A lysine on the loop following a helix marked the site on ThiS, a thiamine biosynthesis protein from Capnocytophaga, where the heavy (VH) and light (VL) domains of an antibody Fv met. All structures and binding outcomes here came from computer prediction, and none was measured experimentally.

Target: MEITINNQSVHFEKQPLLEELVLSFTSGKINGIAVALNGKVIAKEQWTATLVNTSDNVLIITATQGG

Starting Fv: VH: QVQLPESGPRLVKPSETLSLTCSVSGESIGSRLTGWTWIRQHPGKGLEWIGNIHRIEYITYSPSLKTRLTISIDTSKNQFYLRLNSATAADTAVYYCARLSFKYGGSEGDSEAIDVWGQGTTVTVSS VL: DIVMTQSPLSLPVTPGEPASISCRSSQSYNDNGIEIDVDWYLQKPGQSPQLLIYLNSIRASGVPDRFSGSGSGTYFTLKISRVEAEDVGVYYCMQNDFTIYTFGQGTKVEIK

The predicted pose of the binder on its target:
């Protein structure tokens, strides 16, 4: 399956939970980030219950400086 | 106890592919909150990160090695692999595989850390 | 790329005395706007590295409380309150951002 993370196309053999994808991509540095799936912000507590599908667009956004 | 023995040819000829296997025991390589990494250490030098792979097969590579480097995982064999094409004498090193674990830090934040290391295998690239 | 620079590179110590190792990063934020934090590793003679400290200051499981870490911005410190003979080896700081892990060049600690 193929998805987009921060405008980069990424191939996965196994369908990920959003949590797994975010932790892998950020090297576990999740403080001060927000995650949007197909334009909708997904709260941190929902990441373990959110599956990522083929052609999904994931945007990982860092908080502004000063946070 | 988690153990990460490295294996592969100890002598590699220039221009050939350096190939190593990390065999994970005591834990499933598909564990949810873990990743896997390769690090090397040249003779008399410090540590150099090579690349990471997670169970979802998200892979990152050191920029200096990226064009020659392939890291892969086989969850059915509980192994992950390093392939470094077009080897040169500069690739002579001790190669370590290791486990990345997500560490929860509370108010300190969260991060990955390299918390279990293999014993290392020496690979020499020479004619 | 973020460069991690350790000081000193060689640290002769007397058992029972304190020791301090510093690590400086070339920038205080990674390319994704997250402040840099540092892990510390010890490689004892003839052994693989072992994790001592992560997230600047949190001791890994089984690490004695004589080891402590601190720092922020571009300057990070590992301290040993009372050096023991078993503490000899090479100490490395390391940072990870989303995409690149970088080690310092190492500090060799020996009993003088």
């Amino acid at each position: 399956m193929e998805i987009t993370i921060n405008n980069q196309s990424v191939h996965f053999e196994k369908q990920p939970l959003l949590e797994e994808l975010v932790l892998s991509f950020t090297s576990g540095k999740i403080n001060g980030i927000a995650v949007a799936l197909n334009g909708k912000v997904i709260a941190k507590e929902q990441w373990t219950a959110t599956l990522v599908n083929t052609s999904d667009n994931v945007l990982i956004i860092t908080a502004t400086q000063g946070g | 106890q988690v153990q990460l023995p490295e294996s592969g040819p100890r002598l590699v000829k220039p221009s050939e592919t350096l190939s190593l296997t990390c065999s994970v025991s005591g834990e499933s390589i598909g564990s949810r909150l873990t990743g896997w990494t390769w690090i090397r250490q040249h003779p008399g030098k410090g540590l150099e990160w090579i690349g990471n792979i997670h169970r979802i097969e998200y892979i990152t590579y050191s920029p200096s090695l990226k064009t020659r480097l392939t890291i892969s995982i086989d969850t059915s064999k509980n192994q992950f692999y390093l392939r470094l094409n077009s080897a040169t004498a500069a690739d002579t090193a001790v190669y370590y595989c290791a486990r990345l674990s997500f560490k929860y830090g509370g108010s300190e934040g969260d991060s990955e850390a390299i918390d279990v290391w293999g014993q290392g295998t020496t690979v020499t690239v020479s004619s | 790329d973020i460069v991690m620079t350790q000081s000193p590179l060689s640290l002769p110590v007397t058992p029972g005395e304190p020791a301090s190792i510093s690590c400086r990063s070339s920038q205080s934020y990674n390319d994704n706007g997250i402040e840099i934090d540092v892990d510390w590793y010890l490689q004892k003679p003839g052994q693989s590295p072992q994790l001592l400290i992560y997230l600047n200051s949190i001791r890994a499981s089984g690490v004695p409380d004589r080891f402590s870490g601190s720092g922020s911005g571009t300057y990070f410190t590992l301290k040993i309150s009372r050096v023991e003979a078993e503490d000899v080896g090479v100490y490395y700081c390391m940072q990870n951002d989303f995409t690149i892990y970088t080690f310092g060049q190492g500090t060799k600690v020996e009993i003088k």

Numbering is sequential along each chain, and residues without a VH or VL label belong to the target. In the starting design, the first lead, VH faced the helix from Glu19 to Thr26, while both domains gathered around the loop bearing Lys29.

The first mutant changed VH arginine 32 to lysine and VL asparagine 32 to serine. The arginine, in CDR-H1, formed a salt bridge with Glu19, and the asparagine, in CDR-L1, made a backbone hydrogen bond with Thr62. The mutant was predicted to bind worse and could not be placed reliably. Lysine kept the charge but perhaps not the geometry, although either mutation could have been responsible.

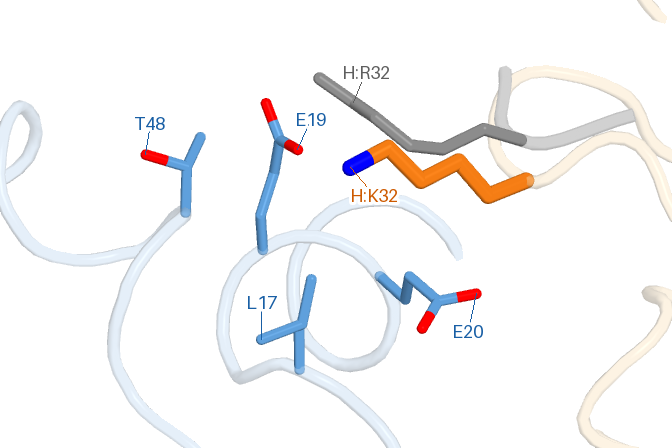
VH arginine 32 to lysine near Glu19 and Glu20, with the old side chain gray, the new one orange and target residues blue. These views use one predicted model apiece and draw its polar contacts as dashes; the text follows the consensus of the predictions, so the two can differ.

In CDR-H2, VH histidine 54 to tyrosine was paired with VH tyrosine 58 to methionine. The histidine rested on Ser24, and the tyrosine covered Val10, Ser24 and Phe25. Predicted binding was far worse, with no dependable pose. Flexible methionine may have been a poor substitute for a flat ring, but the mutations were not separated.

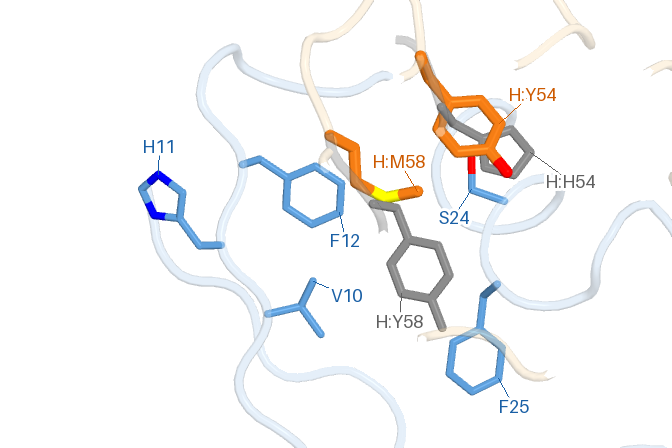
VH histidine 54 to tyrosine and tyrosine 58 to methionine, with Val10, Ser24 and Phe25.

Next came VH arginine 55 to glycine with VH tyrosine 58 to serine. The arginine paired with Glu20 but lay near the like charge of Lys14. This mutant was predicted to bind far worse, and its placement was uncertain. Both replacements were small, plausibly sacrificing the salt bridge and the cover over Val10 and Phe25 together.

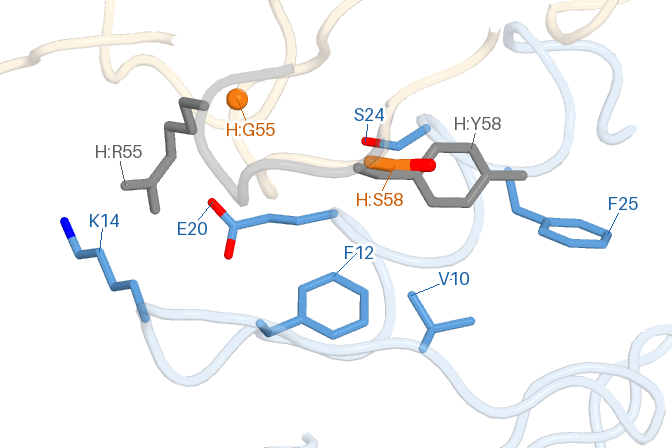
VH arginine 55 to glycine and tyrosine 58 to serine, overlaid on the earlier pose near Glu20 and Phe25.

VH arginine 55 to lysine was combined with VH phenylalanine 102 to serine, replacing the partner of Glu20 and a CDR-H3 ring lying against Leu23 and Gly28. The pair was predicted to bind far worse. No clear complex emerged, but since the charge was retained, lost nonpolar packing was a reasonable suspect.

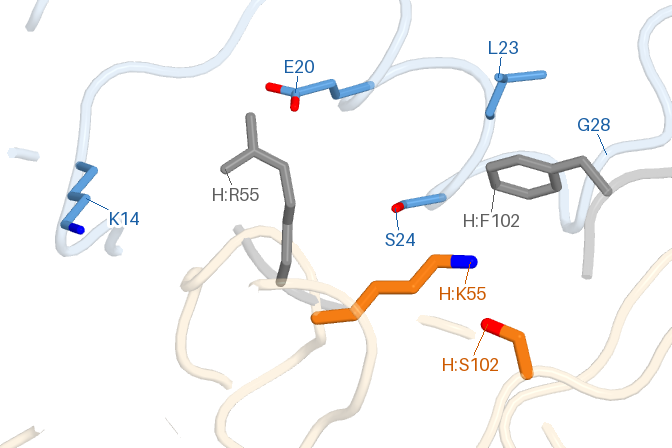
VH arginine 55 to lysine and phenylalanine 102 to serine, with Glu20, Leu23 and Gly28.

Further along CDR-H3, VH aspartate 110 to leucine accompanied VH serine 111 to alanine. The aspartate touched Ile30, while the serine hydrogen-bonded to Lys29 and, backbone to backbone, to Gly28. The prediction was for far worse binding, without a trustworthy pose. Losing both polar side chains may have altered the shape of the CDR.

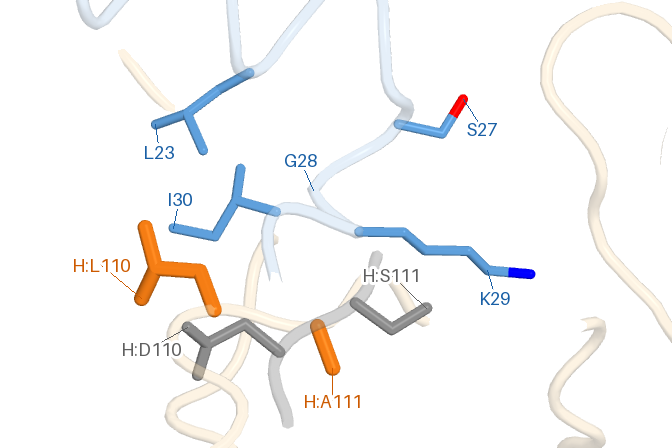
VH aspartate 110 to leucine and serine 111 to alanine, beside Gly28, Lys29 and Ile30.

VH arginine 55 to isoleucine changed only the residue between Glu20 and Lys14. It was predicted to bind worse, and the pose was unresolved. Isoleucine removed the repulsion from Lys14 but offered Glu20 no polar partner, which probably mattered more.

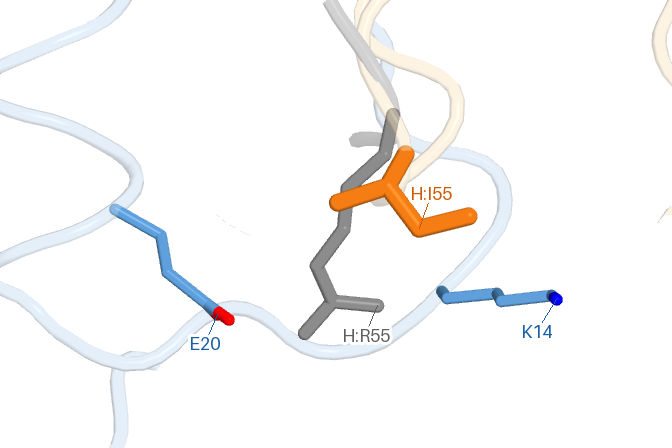
VH arginine 55 to isoleucine, with Lys14 and Glu20.

Another single mutation, VH arginine 32 to leucine, replaced the residue paired with Glu19. This mutant was predicted to bind far worse and had no convincing placement. Leucine can neither balance nor hydrogen-bond a carboxylate, so the salt bridge appeared important.

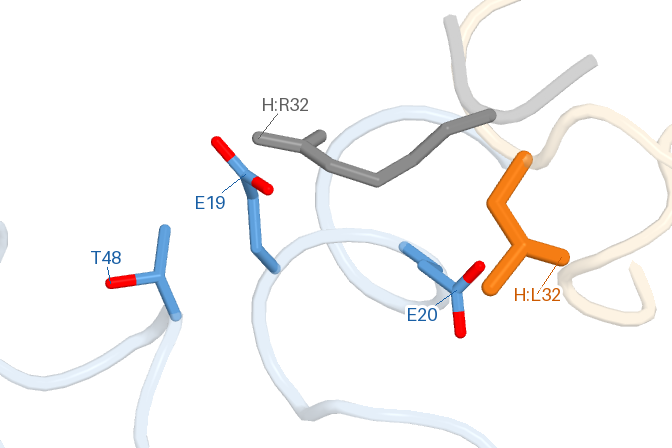
VH arginine 32 to leucine, overlaid on the earlier pose beside Glu19 and Glu20.

VH isoleucine 56 to leucine was made with VH tyrosine 58 to asparagine. The isoleucine nestled against Phe12, Glu20 and Leu21, beside the tyrosine's patch. Modelled binding was far worse and the orientation doubtful. A small amide would cover that patch poorly, though the altered branching at VH 56 could also have contributed.

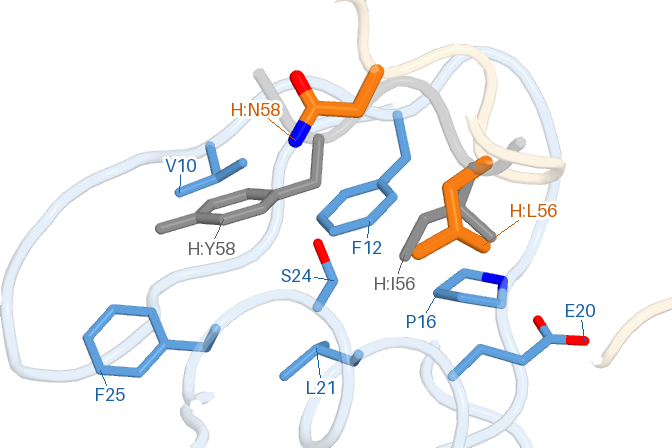
VH isoleucine 56 to leucine and tyrosine 58 to asparagine, with Val10, Phe12, Leu21 and Phe25.

VH tyrosine 58 to serine and VH phenylalanine 102 to leucine replaced the rings over Phe25 and Leu23, respectively. This mutant was predicted to bind far worse, again without a settled pose. Every replacement of VH Tyr58 had fared badly, suggesting a need for its ring, but each had come with a second mutation.

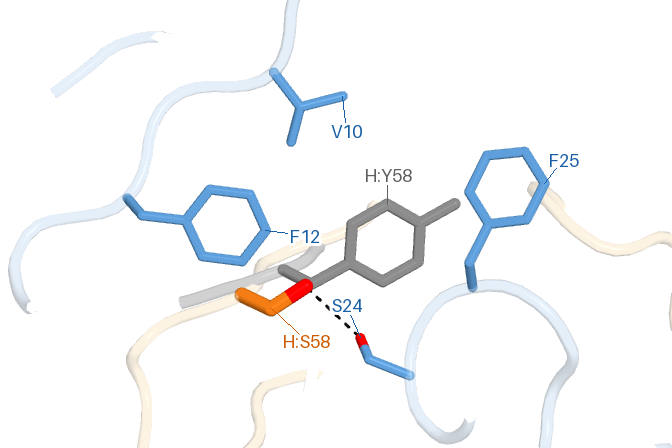
VH tyrosine 58 to serine, with Val10, Phe12, Ser24 and Phe25.

VL asparagine 32 to phenylalanine altered the residue hydrogen-bonded to Thr62. It was predicted to bind better and became the current lead. The new ring lay against Asn6 and Phe25, and VL Phe98 gained contact with Lys29. Burying more of Phe25 probably outweighed the lost hydrogen bond.

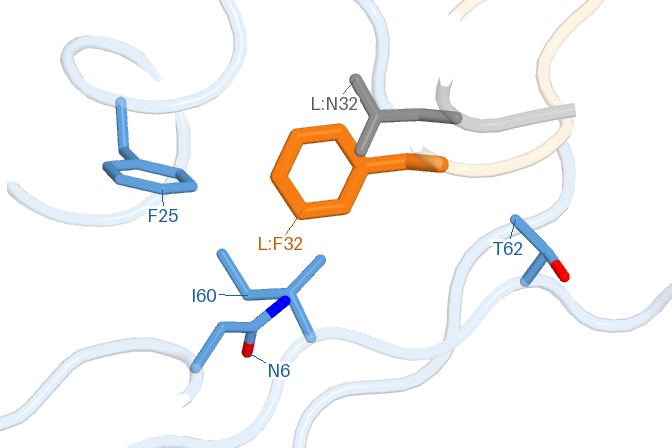
VL asparagine 32 to phenylalanine, with Asn6, Phe25 and Thr62.

On this background, VH histidine 54 to tyrosine was paired with VH glycine 109 to tyrosine. The histidine sat on Ser24, and the glycine only grazed Asn31. Predicted binding was better, and both mutations were carried forward. VH Tyr54 stayed on Ser24, while VH Tyr109 reached Leu23 and Ile30. Nearby, VH Glu108 gained a salt bridge with Lys44, VH Asp110 traded Ile30 for a backbone hydrogen bond with Gly28, and VH Ser111 lost its bond to Lys29. The added nonpolar cover was a likely benefit, though neither mutation could be credited alone. The result also pointed to the methionine as the problem in the earlier VH Tyr54 mutant.

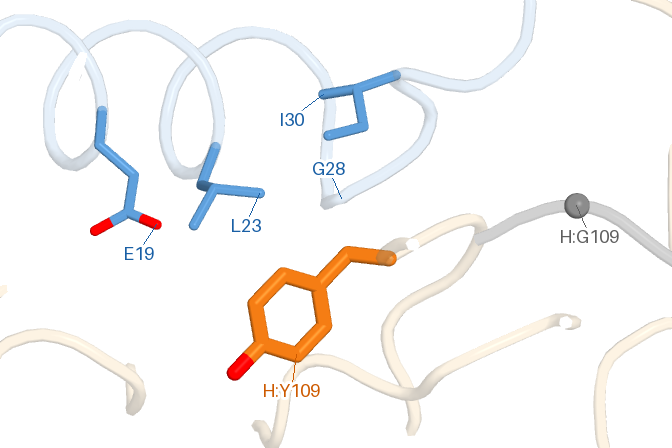
VH glycine 109 to tyrosine near Leu23 and Ile30, with the old binder overlaid on the new pose.

VH serine 111 to glycine was joined by VL asparagine 96 to aspartate, in CDR-L3. These residues hydrogen-bonded to Gly28 and Lys29, respectively. The mutant was predicted to bind about as well as the current lead and was not kept. Glycine preserved the backbone bond, but the aspartate only brushed Ser27 and Lys29, so its complementary charge yielded no salt bridge.

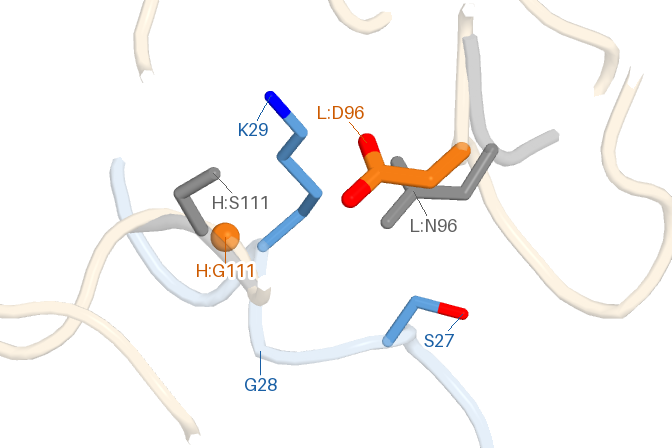
VH serine 111 to glycine and VL asparagine 96 to aspartate, beside Ser27, Gly28 and Lys29.

VH tyrosine 54 to leucine exchanged the side chain resting on Ser24. It was predicted to bind far worse. Leucine scarcely reached the serine, and the pose shifted: VH Tyr58 left Ser24 and VH Phe102 left Ser27, while CDR-L1 picked up Ile5, Asn6 and Gln8. A flat ring, whether histidine or tyrosine, seemed to seat the Fv against the helix.

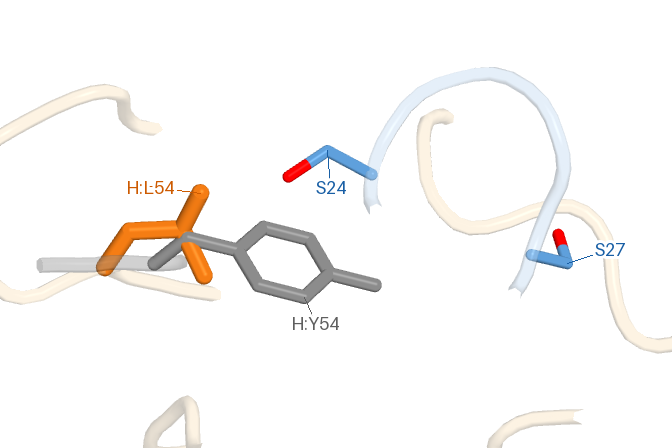
VH tyrosine 54 to leucine, with Ser24 and Ser27.

VH arginine 55 to histidine was combined with VH glutamate 57 to glycine. The arginine bridged to Glu20, and the glutamate pressed against the similarly charged Glu13. This mutant was predicted to bind better and became the current lead. Histidine hydrogen-bonded to Glu20, as isoleucine could not have done, and glycine lightly touched His11, Phe12 and Glu13. Relieving the repulsion while keeping a partner for Glu20 may have explained the joint gain.

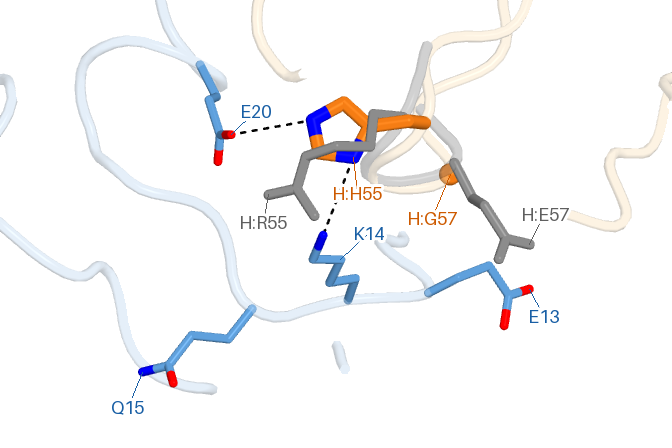
VH arginine 55 to histidine and glutamate 57 to glycine, with Glu13, Lys14 and Glu20.

VH serine 111 to glycine was then tested alone, at the residue bonded to Gly28. Predicted binding was essentially unchanged, and the serine stayed. The hydrogen bond survived, as expected for one made between backbones.

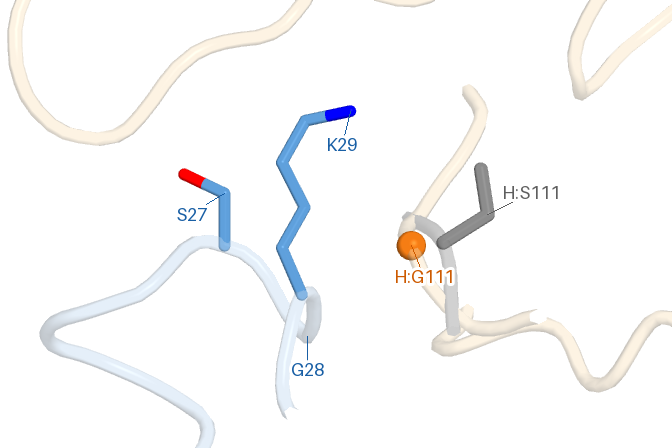
VH serine 111 to glycine, beside Ser27, Gly28 and Lys29.

VH leucine 33 to tyrosine was made with VH glutamate 112 to alanine. The leucine made only marginal contact with Glu19 and Leu23, while the glutamate lay against Ser27 and bonded to its backbone. The mutant was predicted to bind better, and both mutations were kept. The tyrosine packed against Glu19 and Leu23 and hydrogen-bonded to Glu19, and alanine retained the Ser27 contacts. VH Ser111 regained Lys29, and framework VH Thr75 bonded to Lys14. A ring tipped with a hydroxyl plausibly suited this half-charged, half-nonpolar surface, although its contribution was not isolated.

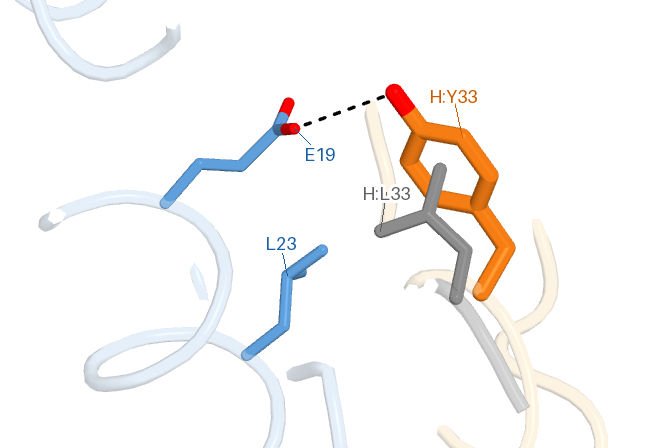
VH leucine 33 to tyrosine, with Glu19 and Leu23.

This mutant was the best design overall, with a confidently modelled interface, and was predicted to bind far better than the start. It carried the new residues VL Phe32 and VH Tyr33, Tyr54, His55, Gly57, Tyr109 and Ala112.

Final Fv: VH: QVQLPESGPRLVKPSETLSLTCSVSGESIGSRYTGWTWIRQHPGKGLEWIGNIYHIGYITYSPSLKTRLTISIDTSKNQFYLRLNSATAADTAVYYCARLSFKYGGSEYDSAAIDVWGQGTTVTVSS VL: DIVMTQSPLSLPVTPGEPASISCRSSQSYNDFGIEIDVDWYLQKPGQSPQLLIYLNSIRASGVPDRFSGSGSGTYFTLKISRVEAEDVGVYYCMQNDFTIYTFGQGTKVEIK

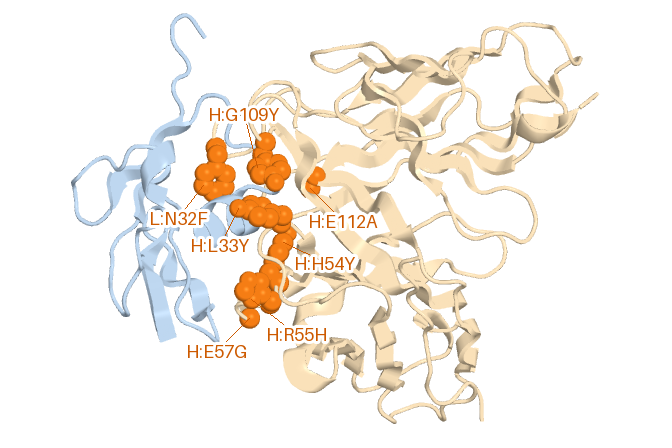
The final complex, with the target pale blue, the Fv pale orange and the mutated side chains as orange spheres.

The predictions favored aromatic side chains around the target helix: VH 54 on Ser24 and VL 32 on Phe25, and, on evidence from paired mutations, VH 58 over Val10 and Phe25 and VH 33, 102 and 109 around Leu23. The helix's acids were best met by polar partners, arginine at VH 32 for Glu19 and a hydrogen-bonding residue such as histidine at VH 55 for Glu20. The Ser27 to Lys29 loop was held largely through backbone hydrogen bonds, with small residues tolerated at VH 111 and 112 and VL Asp37 pairing with Lys29. The predictions argued against aliphatic residues facing Glu19 or Glu20, against giving up the interface rings and, more tentatively, against an acid beside Glu13.